Interviewer: The surface this nanobody covers, on a glyoxalase from Actinomycetes, is made of two helices and their neighbouring loops. Numbering runs sequentially along each chain, without an antibody scheme.

The target sequence is: MSVALNHTIIHSRDNRESAAFLAHVLGLSVGAEAGPFIPVETANGVTLDFATIPAESITPQHYAFLLSEEEFDEAFGKIRASGAAYYADPHGKHPGEINHNDGGRGVYFTDPAGHGMEIITRPYGYQEDGAA

The starting binder is: ELQLVESGGGLVQAGGSLTVSCAASGRTDSIQAMGWSRQAPGKERELVAVIKWFGYTRYADTVKGRFTISRDNAKNTLYLQMNSLKPEDTAMYYCAASYSPGGNFDYWGQGTQVTVSG

The two are predicted to dock like this:
Amino acid sequence: MSVALNHTIIHSRDNRESAAFLAHVLGLSVGAEAGPFIPVETANGVTLDFATIPAESITPQHYAFLLSEEEFDEAFGKIRASGAAYYADPHGKHPGEINHNDGGRGVYFTDPAGHGMEIITRPYGYQEDGAA
Amino acid sequence: ELQLVESGGGLVQAGGSLTVSCAASGRTDSIQAMGWSRQAPGKERELVAVIKWFGYTRYADTVKGRFTISRDNAKNTLYLQMNSLKPEDTAMYYCAASYSPGGNFDYWGQGTQVTVSG
């Protein structure tokens, strides 16, 4: 058996709000409440457990999601149509842009708790055809 | 400029149902949140329900389970379905909107009166 990430906790000021936000953008479903958590399951079986904590206790974290090109079009289309800010870089220096790192597309946006969310179409370090 | 016009208010018997509507016009793209607030005579305005662009909804405790907020993006119309109405629900109901992800509502309609008798 190989080590695999099974689940992680994402801190939020309102776990229903943060779960609804990310599930909507990524085209996932919000699961039933489980104790203190509102879960969202990704396609590879990792569960994101959204937990509510005081807003002043939240330390911004970074979460990146690998999407197909079609899934990226859908997610990014929702972000654009909403008027929410998005950036080509993690520090907000290139607003209103996407990047083409690693031979794909990538974009950053902020969730309701202040976390830096990223969607990408190629894994970091990806080499296309000419990698030899 | 964004304009909000409410309709559908009226007189209804206690225990009854009523739907109020809010038509949005002008700059309706990029609205981050919409909601309903209400104000009874001599009372402060209170938030009733909120809906965000990603489908999240939140309700005041006094209306949970009885009221449902929804939005038809194609018609740029916000709805509040009110069931099991009580005399305490009597108020002027205001539609509101914000372009800010976490900001206060900045745009308001003129209101529609809901009166619950009995």
């Amino acid at each position: 058996m190989s080590v695999a990430l099974n689940h992680t906790i994402i801190h939020s000021r309102d776990n229903r709000e943060s779960a609804a936000f990310l599930a909507h953008v990524l085209g996932l479903s919000v699961g039933a409440e489980a104790g203190p958590f509102i879960p969202v399951e990704t396609a590879n079986g990792v569960t994101l457990d959204f937990a509510t904590i005081p807003a002043e206790s939240i330390t911004p974290q970074h979460y990146a999601f690998l999407l197909s090109e079609e899934e990226f079009d859908e997610a990014f289309g929702k972000i654009r149509a909403s008027g929410a800010a998005y950036y080509a870089d993690p520090h907000g220096k290139h607003p209103g842009e996407i990047n083409h790192n690693d031979g794909g597309r990538g974009v950053y946006f902020t969730d309701p708790a202040g976390h830096g969310m990223e969607i990408i179409t190629r894994p970091y370090g990806y080499q296309e055809d000419g990698a030899a | 400029e964004l304009q909000l016009v409410e309709s559908g208010g009226g007189l209804v018997q206690a225990g009854g149902s009523l739907t109020v509507s809010c038509a949005a016009s002008g700059r309706t793209d990029s609205i981050q949140a919409m909601g309903w607030s209400r104000q009874a005579p001599g009372k402060e305005r209170e938030l009733v329900a909120v809906i965000k662009w990603f489908g999240y909804t939140r309700y005041a405790d006094t209306v949970k389970g009885r009221f449902t907020i929804s939005r038809d993006n194609a018609k740029n119309t916000l709805y509040l379905q009110m069931n099991s109405l009580k005399p305490e629900d009597t108020a002027m109901y205001y539609c509101a909107a914000s372009y800010s992800p976490g900001g206060n509502f900045d745009y308001w309609g003129q209101g529609t009166q809901v009166t619950v008798s009995g």

How do they meet?

Designer: Every structure and binding outcome here is a prediction, with no measurement behind it. In the binder's CDR2, Trp53 and Phe54 cover a largely nonpolar patch around target Phe21 and His24, while Tyr56 lies on a charged stretch. Binder Lys52 forms a salt bridge with target Glu17, though it sits near the target's similarly charged Arg13. From CDR1, Gln32 hydrogen-bonds to the backbone of target Ser82.

Interviewer: What does the swap F54K do?

Designer: Phe54 rests against target Glu17, Ala20, Phe21 and His24. With lysine, the modelled interaction gets much weaker, and the starting design remains the parent, the one we build on. The candidate has no reliable placement on the target. A flexible, charged chain is probably a poor substitute for a ring on this patch.

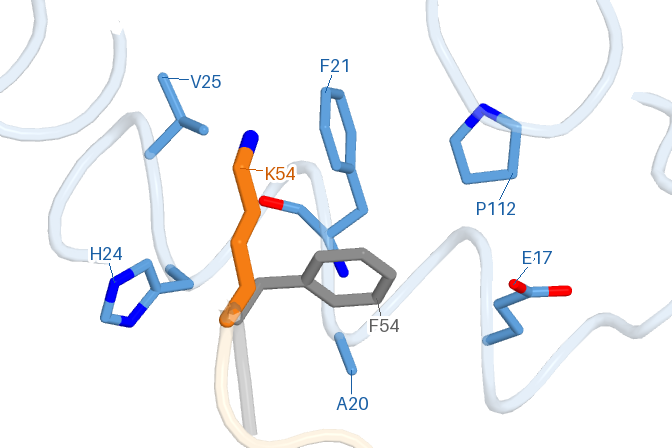
F54K is overlaid on the parent's pose, with the old side chain gray, the new one orange, and target residues including Glu17, Phe21 and His24 blue. These views use one predicted model apiece and draw its polar contacts as dashes; only those that persist from model to model count as bonds in the text.

Interviewer: And Y99R, in CDR3?

Designer: Tyr99 has no persistent contact with the target. The swap is favored by the calculation, so this candidate becomes the parent. Arg99 has no such contact either, which leaves the gain unexplained.

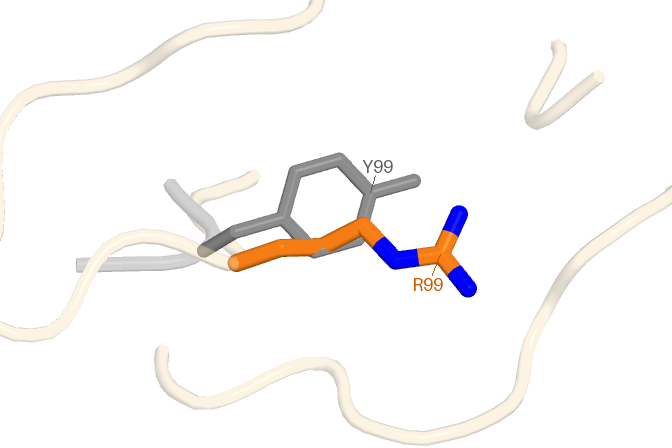
Y99R is shown with no target residue near enough to draw.

Interviewer: How does F54Q fare?

Designer: It removes the ring lying against the target helix from Glu17 to His24. The calculation strongly disfavors it, and no dependable binding pose emerges. Glutamine is neutral, so lysine's charge is unlikely to be the whole problem: both lack a broad, flat face.

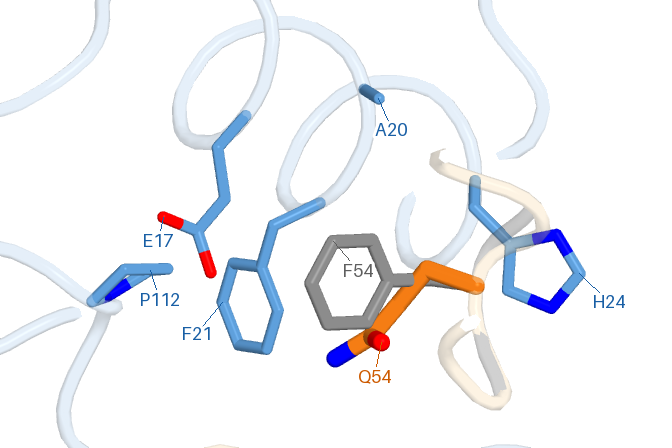
F54Q is superimposed on the parent's pose beside target Glu17, Ala20, Phe21 and His24.

Interviewer: What about F54Y?

Designer: The same phenylalanine, touching target Glu17, Ala20, Phe21 and His24, gains a hydroxyl. The modelled interaction gets stronger, and the swap joins Y99R in the parent. Tyr54 keeps that packing and adds a hydrogen bond to Glu17. It plausibly suits a spot where nonpolar surface meets an acidic residue.

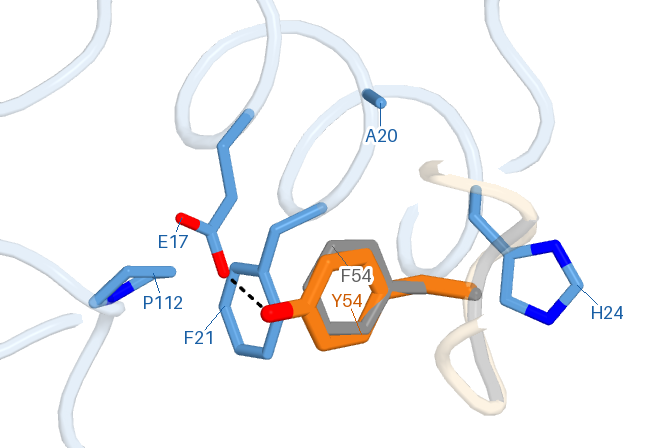
F54Y appears among target Glu17, Ala20, Phe21 and His24.

Interviewer: What happens with R58K?

Designer: Arg58 is in CDR2 but does not consistently touch the target. The prediction is essentially unchanged, and the parent keeps arginine. Lysine also stays out of contact and carries the same charge, which may be why little changes.

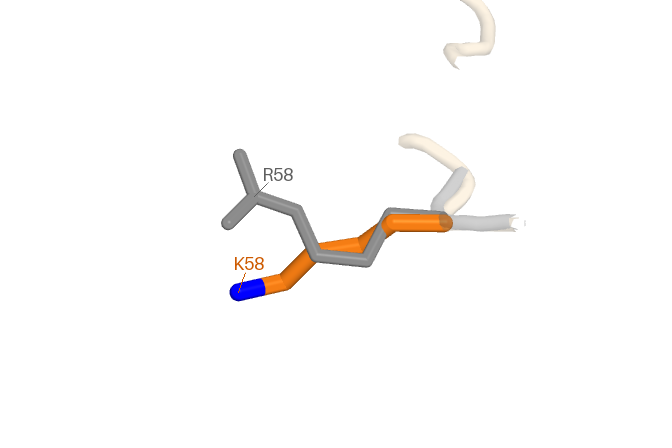
R58K is drawn without target residues, none being close enough.

Interviewer: And Y56G, in the same loop?

Designer: Tyr56 hydrogen-bonds to target Asp14 and leans on Asp14, Arg16 and Glu17. This candidate is heavily disfavored by the calculation. It cannot be placed with confidence, probably because glycine offers no side chain for those contacts and may also loosen the loop.

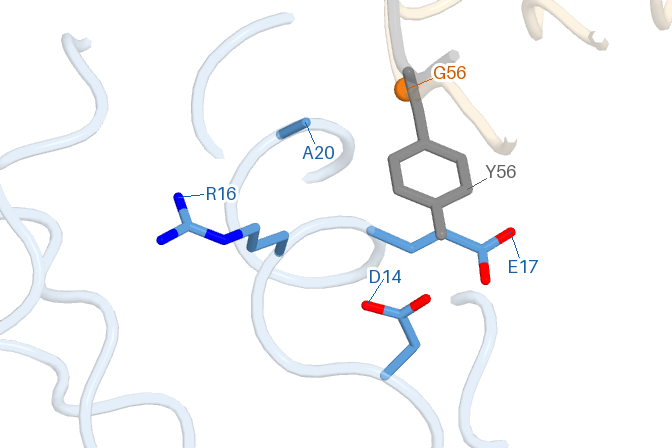
Y56G is shown beside target Asp14, Arg16, Glu17 and Ala20.

Interviewer: What comes of Y54W?

Designer: Tyr54 bonds to target Glu17 and covers it along with Ala20, Phe21 and His24. The modelled interaction gets weaker, so tyrosine stays. Trp54 keeps that packing, reaches target Pro112 and hydrogen-bonds to the backbone of Glu17, while binder Gln32 picks up target Ala84. However, binder Tyr56 stops packing against target Asp14, and a backbone hydrogen bond that the parent makes between binder Ser30 and target Ala81 disappears. The larger ring may shift the binder at its neighbours' expense.

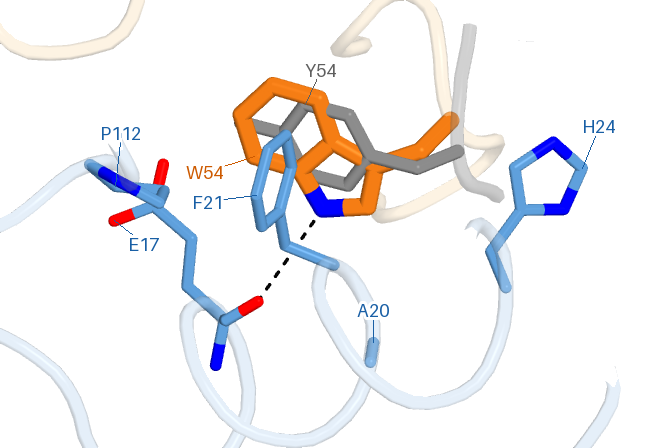
Y54W appears with target Glu17, Ala20, Phe21, His24 and Pro112.

Interviewer: How about G103D?

Designer: Gly103, in CDR3, makes no lasting contact with the target. The calculation favors this candidate, and it becomes the parent, alongside the inherited Y99R and F54Y. Asp103 makes no lasting contact either, so the contacts offer no explanation.

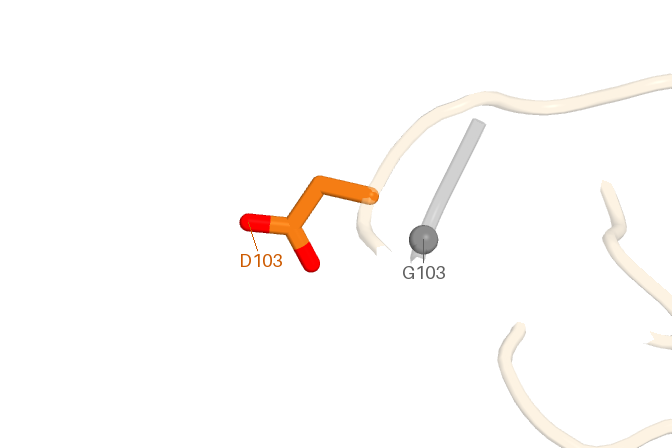
G103D is shown with no target residue within drawing range.

Interviewer: What does Y54T do?

Designer: In this parent, Tyr54 lies against target Glu17, Phe21 and His24, still hydrogen-bonded to Glu17. With threonine the modelled interaction gets far weaker, and the swap is dropped. Thr54 touches Phe21 and His24 but loses Glu17 altogether. A hydroxyl apparently does little here without the ring's reach and surface.

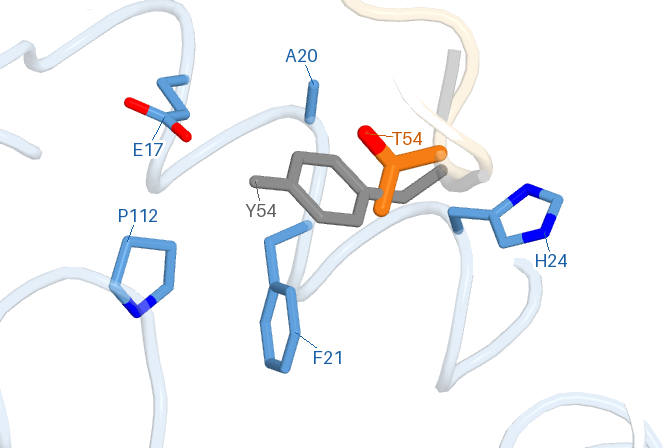
Y54T is drawn near target Glu17, Phe21 and His24.

Interviewer: And Q32L, in CDR1?

Designer: Gln32 now only grazes target Ser82, Gly83 and Ala84. Leucine is disfavored by the calculation, so glutamine stays. Binder Leu32 and Trp53 both settle against target Ala84, but Trp53 loses target Lys78, and binder Ser30 loses its backbone bond to target Ala81. The new nonpolar contacts seem not to repay what is displaced.

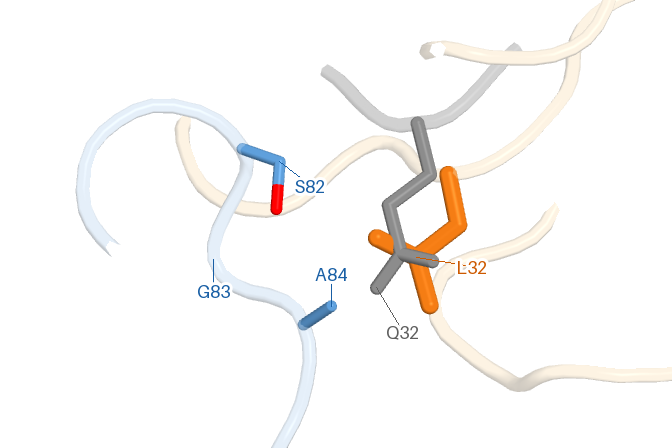
Q32L appears beside target Ser82, Gly83 and Ala84.

Interviewer: What happens with W53Q?

Designer: Trp53 spans both target helices, touching Phe21, His24 and Val25 on one and Lys78 and Ser82 on the other. The modelled interaction gets much weaker, leaving the parent as it is. No convincing pose is found. Glutamine is probably too small and polar to bridge the helices as the indole ring does.

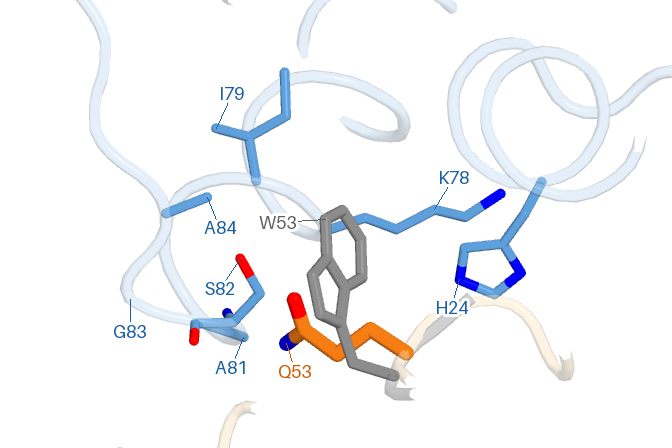
W53Q is overlaid on the parent's pose, with target residues including His24, Lys78 and Ser82.

Interviewer: How does I31A fare?

Designer: Ile31, in CDR1, just brushes target Ser82. The calculation disfavors the swap, and it is not kept. Ala31 has no stable target contact, and the bond from binder Ser30 to target Ala81 is lost. Isoleucine may help shape the loop so that its neighbour's backbone can meet the target.

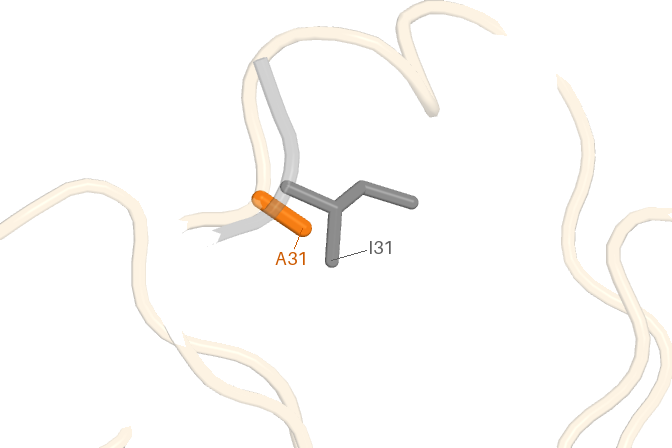
I31A is shown with no target residue close enough to include.

Interviewer: What about Y56E?

Designer: Tyr56 lies across target Asp14, Arg16 and Glu17, with its hydrogen bond to Asp14. Glutamate is strongly disfavored by the calculation, and the candidate has no trustworthy pose. Losing the ring may be enough, as glycine suggests, and repulsion from Asp14 and Glu17 could outweigh any attraction to Arg16.

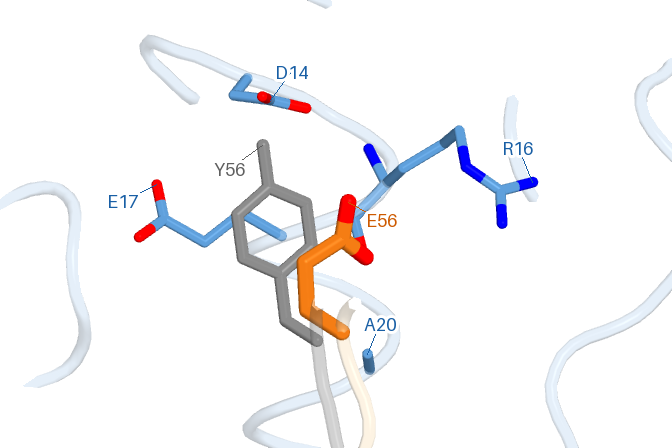
Y56E is drawn with target Asp14, Arg16, Glu17 and Ala20.

Interviewer: And Y56H?

Designer: This puts a smaller ring where tyrosine meets target Asp14, Arg16 and Glu17. The modelled interaction gets far weaker, so the parent retains Tyr56. Histidine still rests on Arg16 and Glu17 but neither packs against Asp14 nor bonds to it. Taken together, the swaps here suggest a need for tyrosine's full length, though none separates its ring from its hydroxyl.

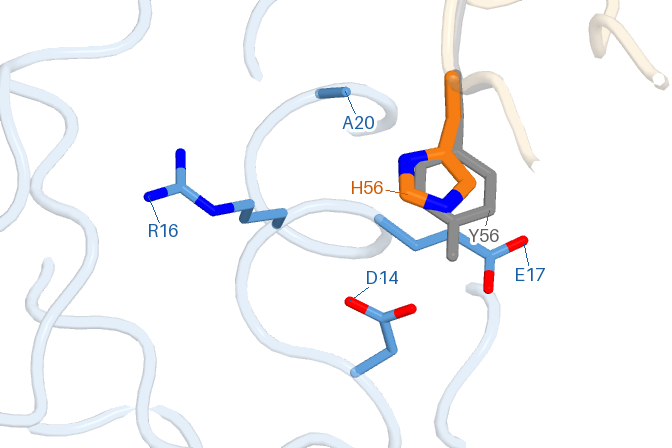
Y56H appears next to target Asp14, Arg16, Glu17 and Ala20.

Interviewer: What comes of Q32I?

Designer: Gln32 lightly touches target Ser82, Gly83 and Ala84. The calculation heavily disfavors isoleucine, and it is set aside. Ile32 merely skims Ser82, and binder Ser30 again loses its bond to target Ala81. Both nonpolar replacements seem to disturb the loop, and isoleucine's branching next to the backbone may explain why it costs more than leucine.

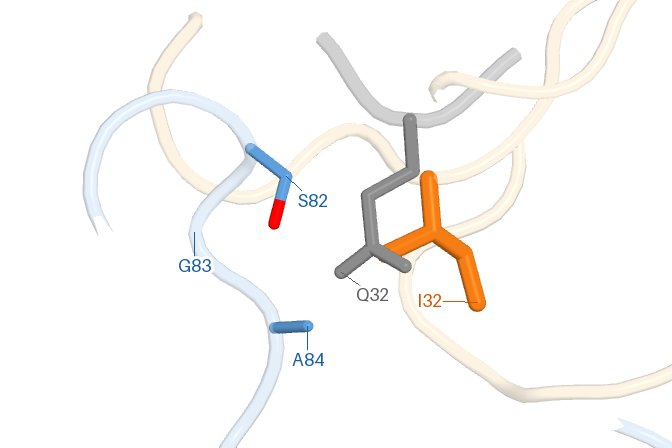
Q32I is shown alongside target Ser82, Gly83 and Ala84.

Interviewer: What does I31D do?

Designer: Ile31 makes only glancing contact with target Ser82. With aspartate the modelled interaction gets weaker, and the parent stands. Asp31 still grazes Ser82, and binder Gln32 gains a hydrogen bond to that residue's backbone, but the link from binder Ser30 to target Ala81 goes. As with alanine, removing isoleucine's nonpolar bulk may change how the loop sits.

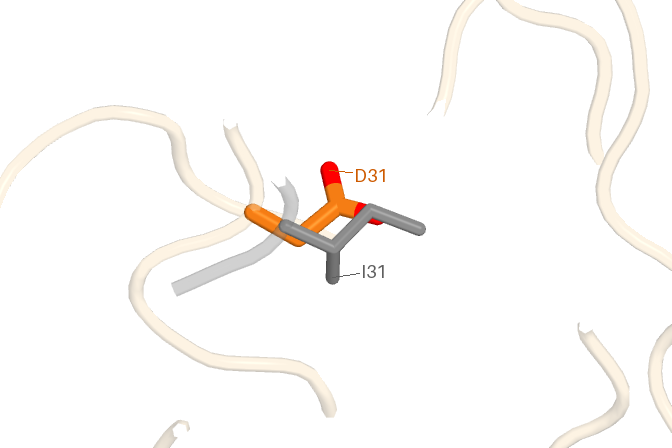
I31D is drawn with no target residue near enough to appear.

Interviewer: Which design comes out best overall?

Designer: It is F54Y/Y99R/G103D, which has a confidently predicted interface and is strongly favored over the start by the calculation. Its sequence is: ELQLVESGGGLVQAGGSLTVSCAASGRTDSIQAMGWSRQAPGKERELVAVIKWYGYTRYADTVKGRFTISRDNAKNTLYLQMNSLKPEDTAMYYCAASRSPGDNFDYWGQGTQVTVSG

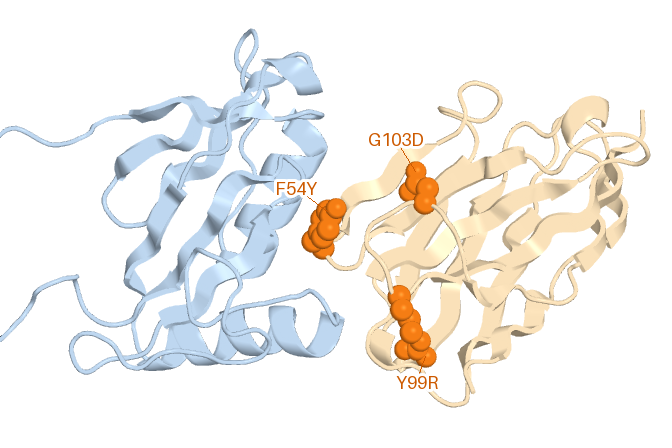
The whole final complex shows the target in pale blue, the binder in pale orange, and the F54Y/Y99R/G103D side chains as orange spheres.

Interviewer: So what does this target want from a binder?

Designer: The predictions favor an aromatic CDR2. Binder Trp53 supplies a large ring across the helices. Tyr54 covers target Phe21 and His24 while bonding to Glu17, and does better than phenylalanine or tryptophan. Tyr56 lies along target Arg16 and Glu17 and reaches Asp14 with a hydrogen bond. Binder Lys52 adds a salt bridge to Glu17, though no swap tests it.

In CDR1, they favor keeping Ile31 and Gln32, since every replacement tried there loses the backbone bond between binder Ser30 and target Ala81. In CDR3, Arg99 and Asp103 are preferred for reasons the contacts do not reveal. The calculation argues against replacing the CDR2 rings with small or flexible polar side chains, and against gaining a local contact at the cost of that backbone bond.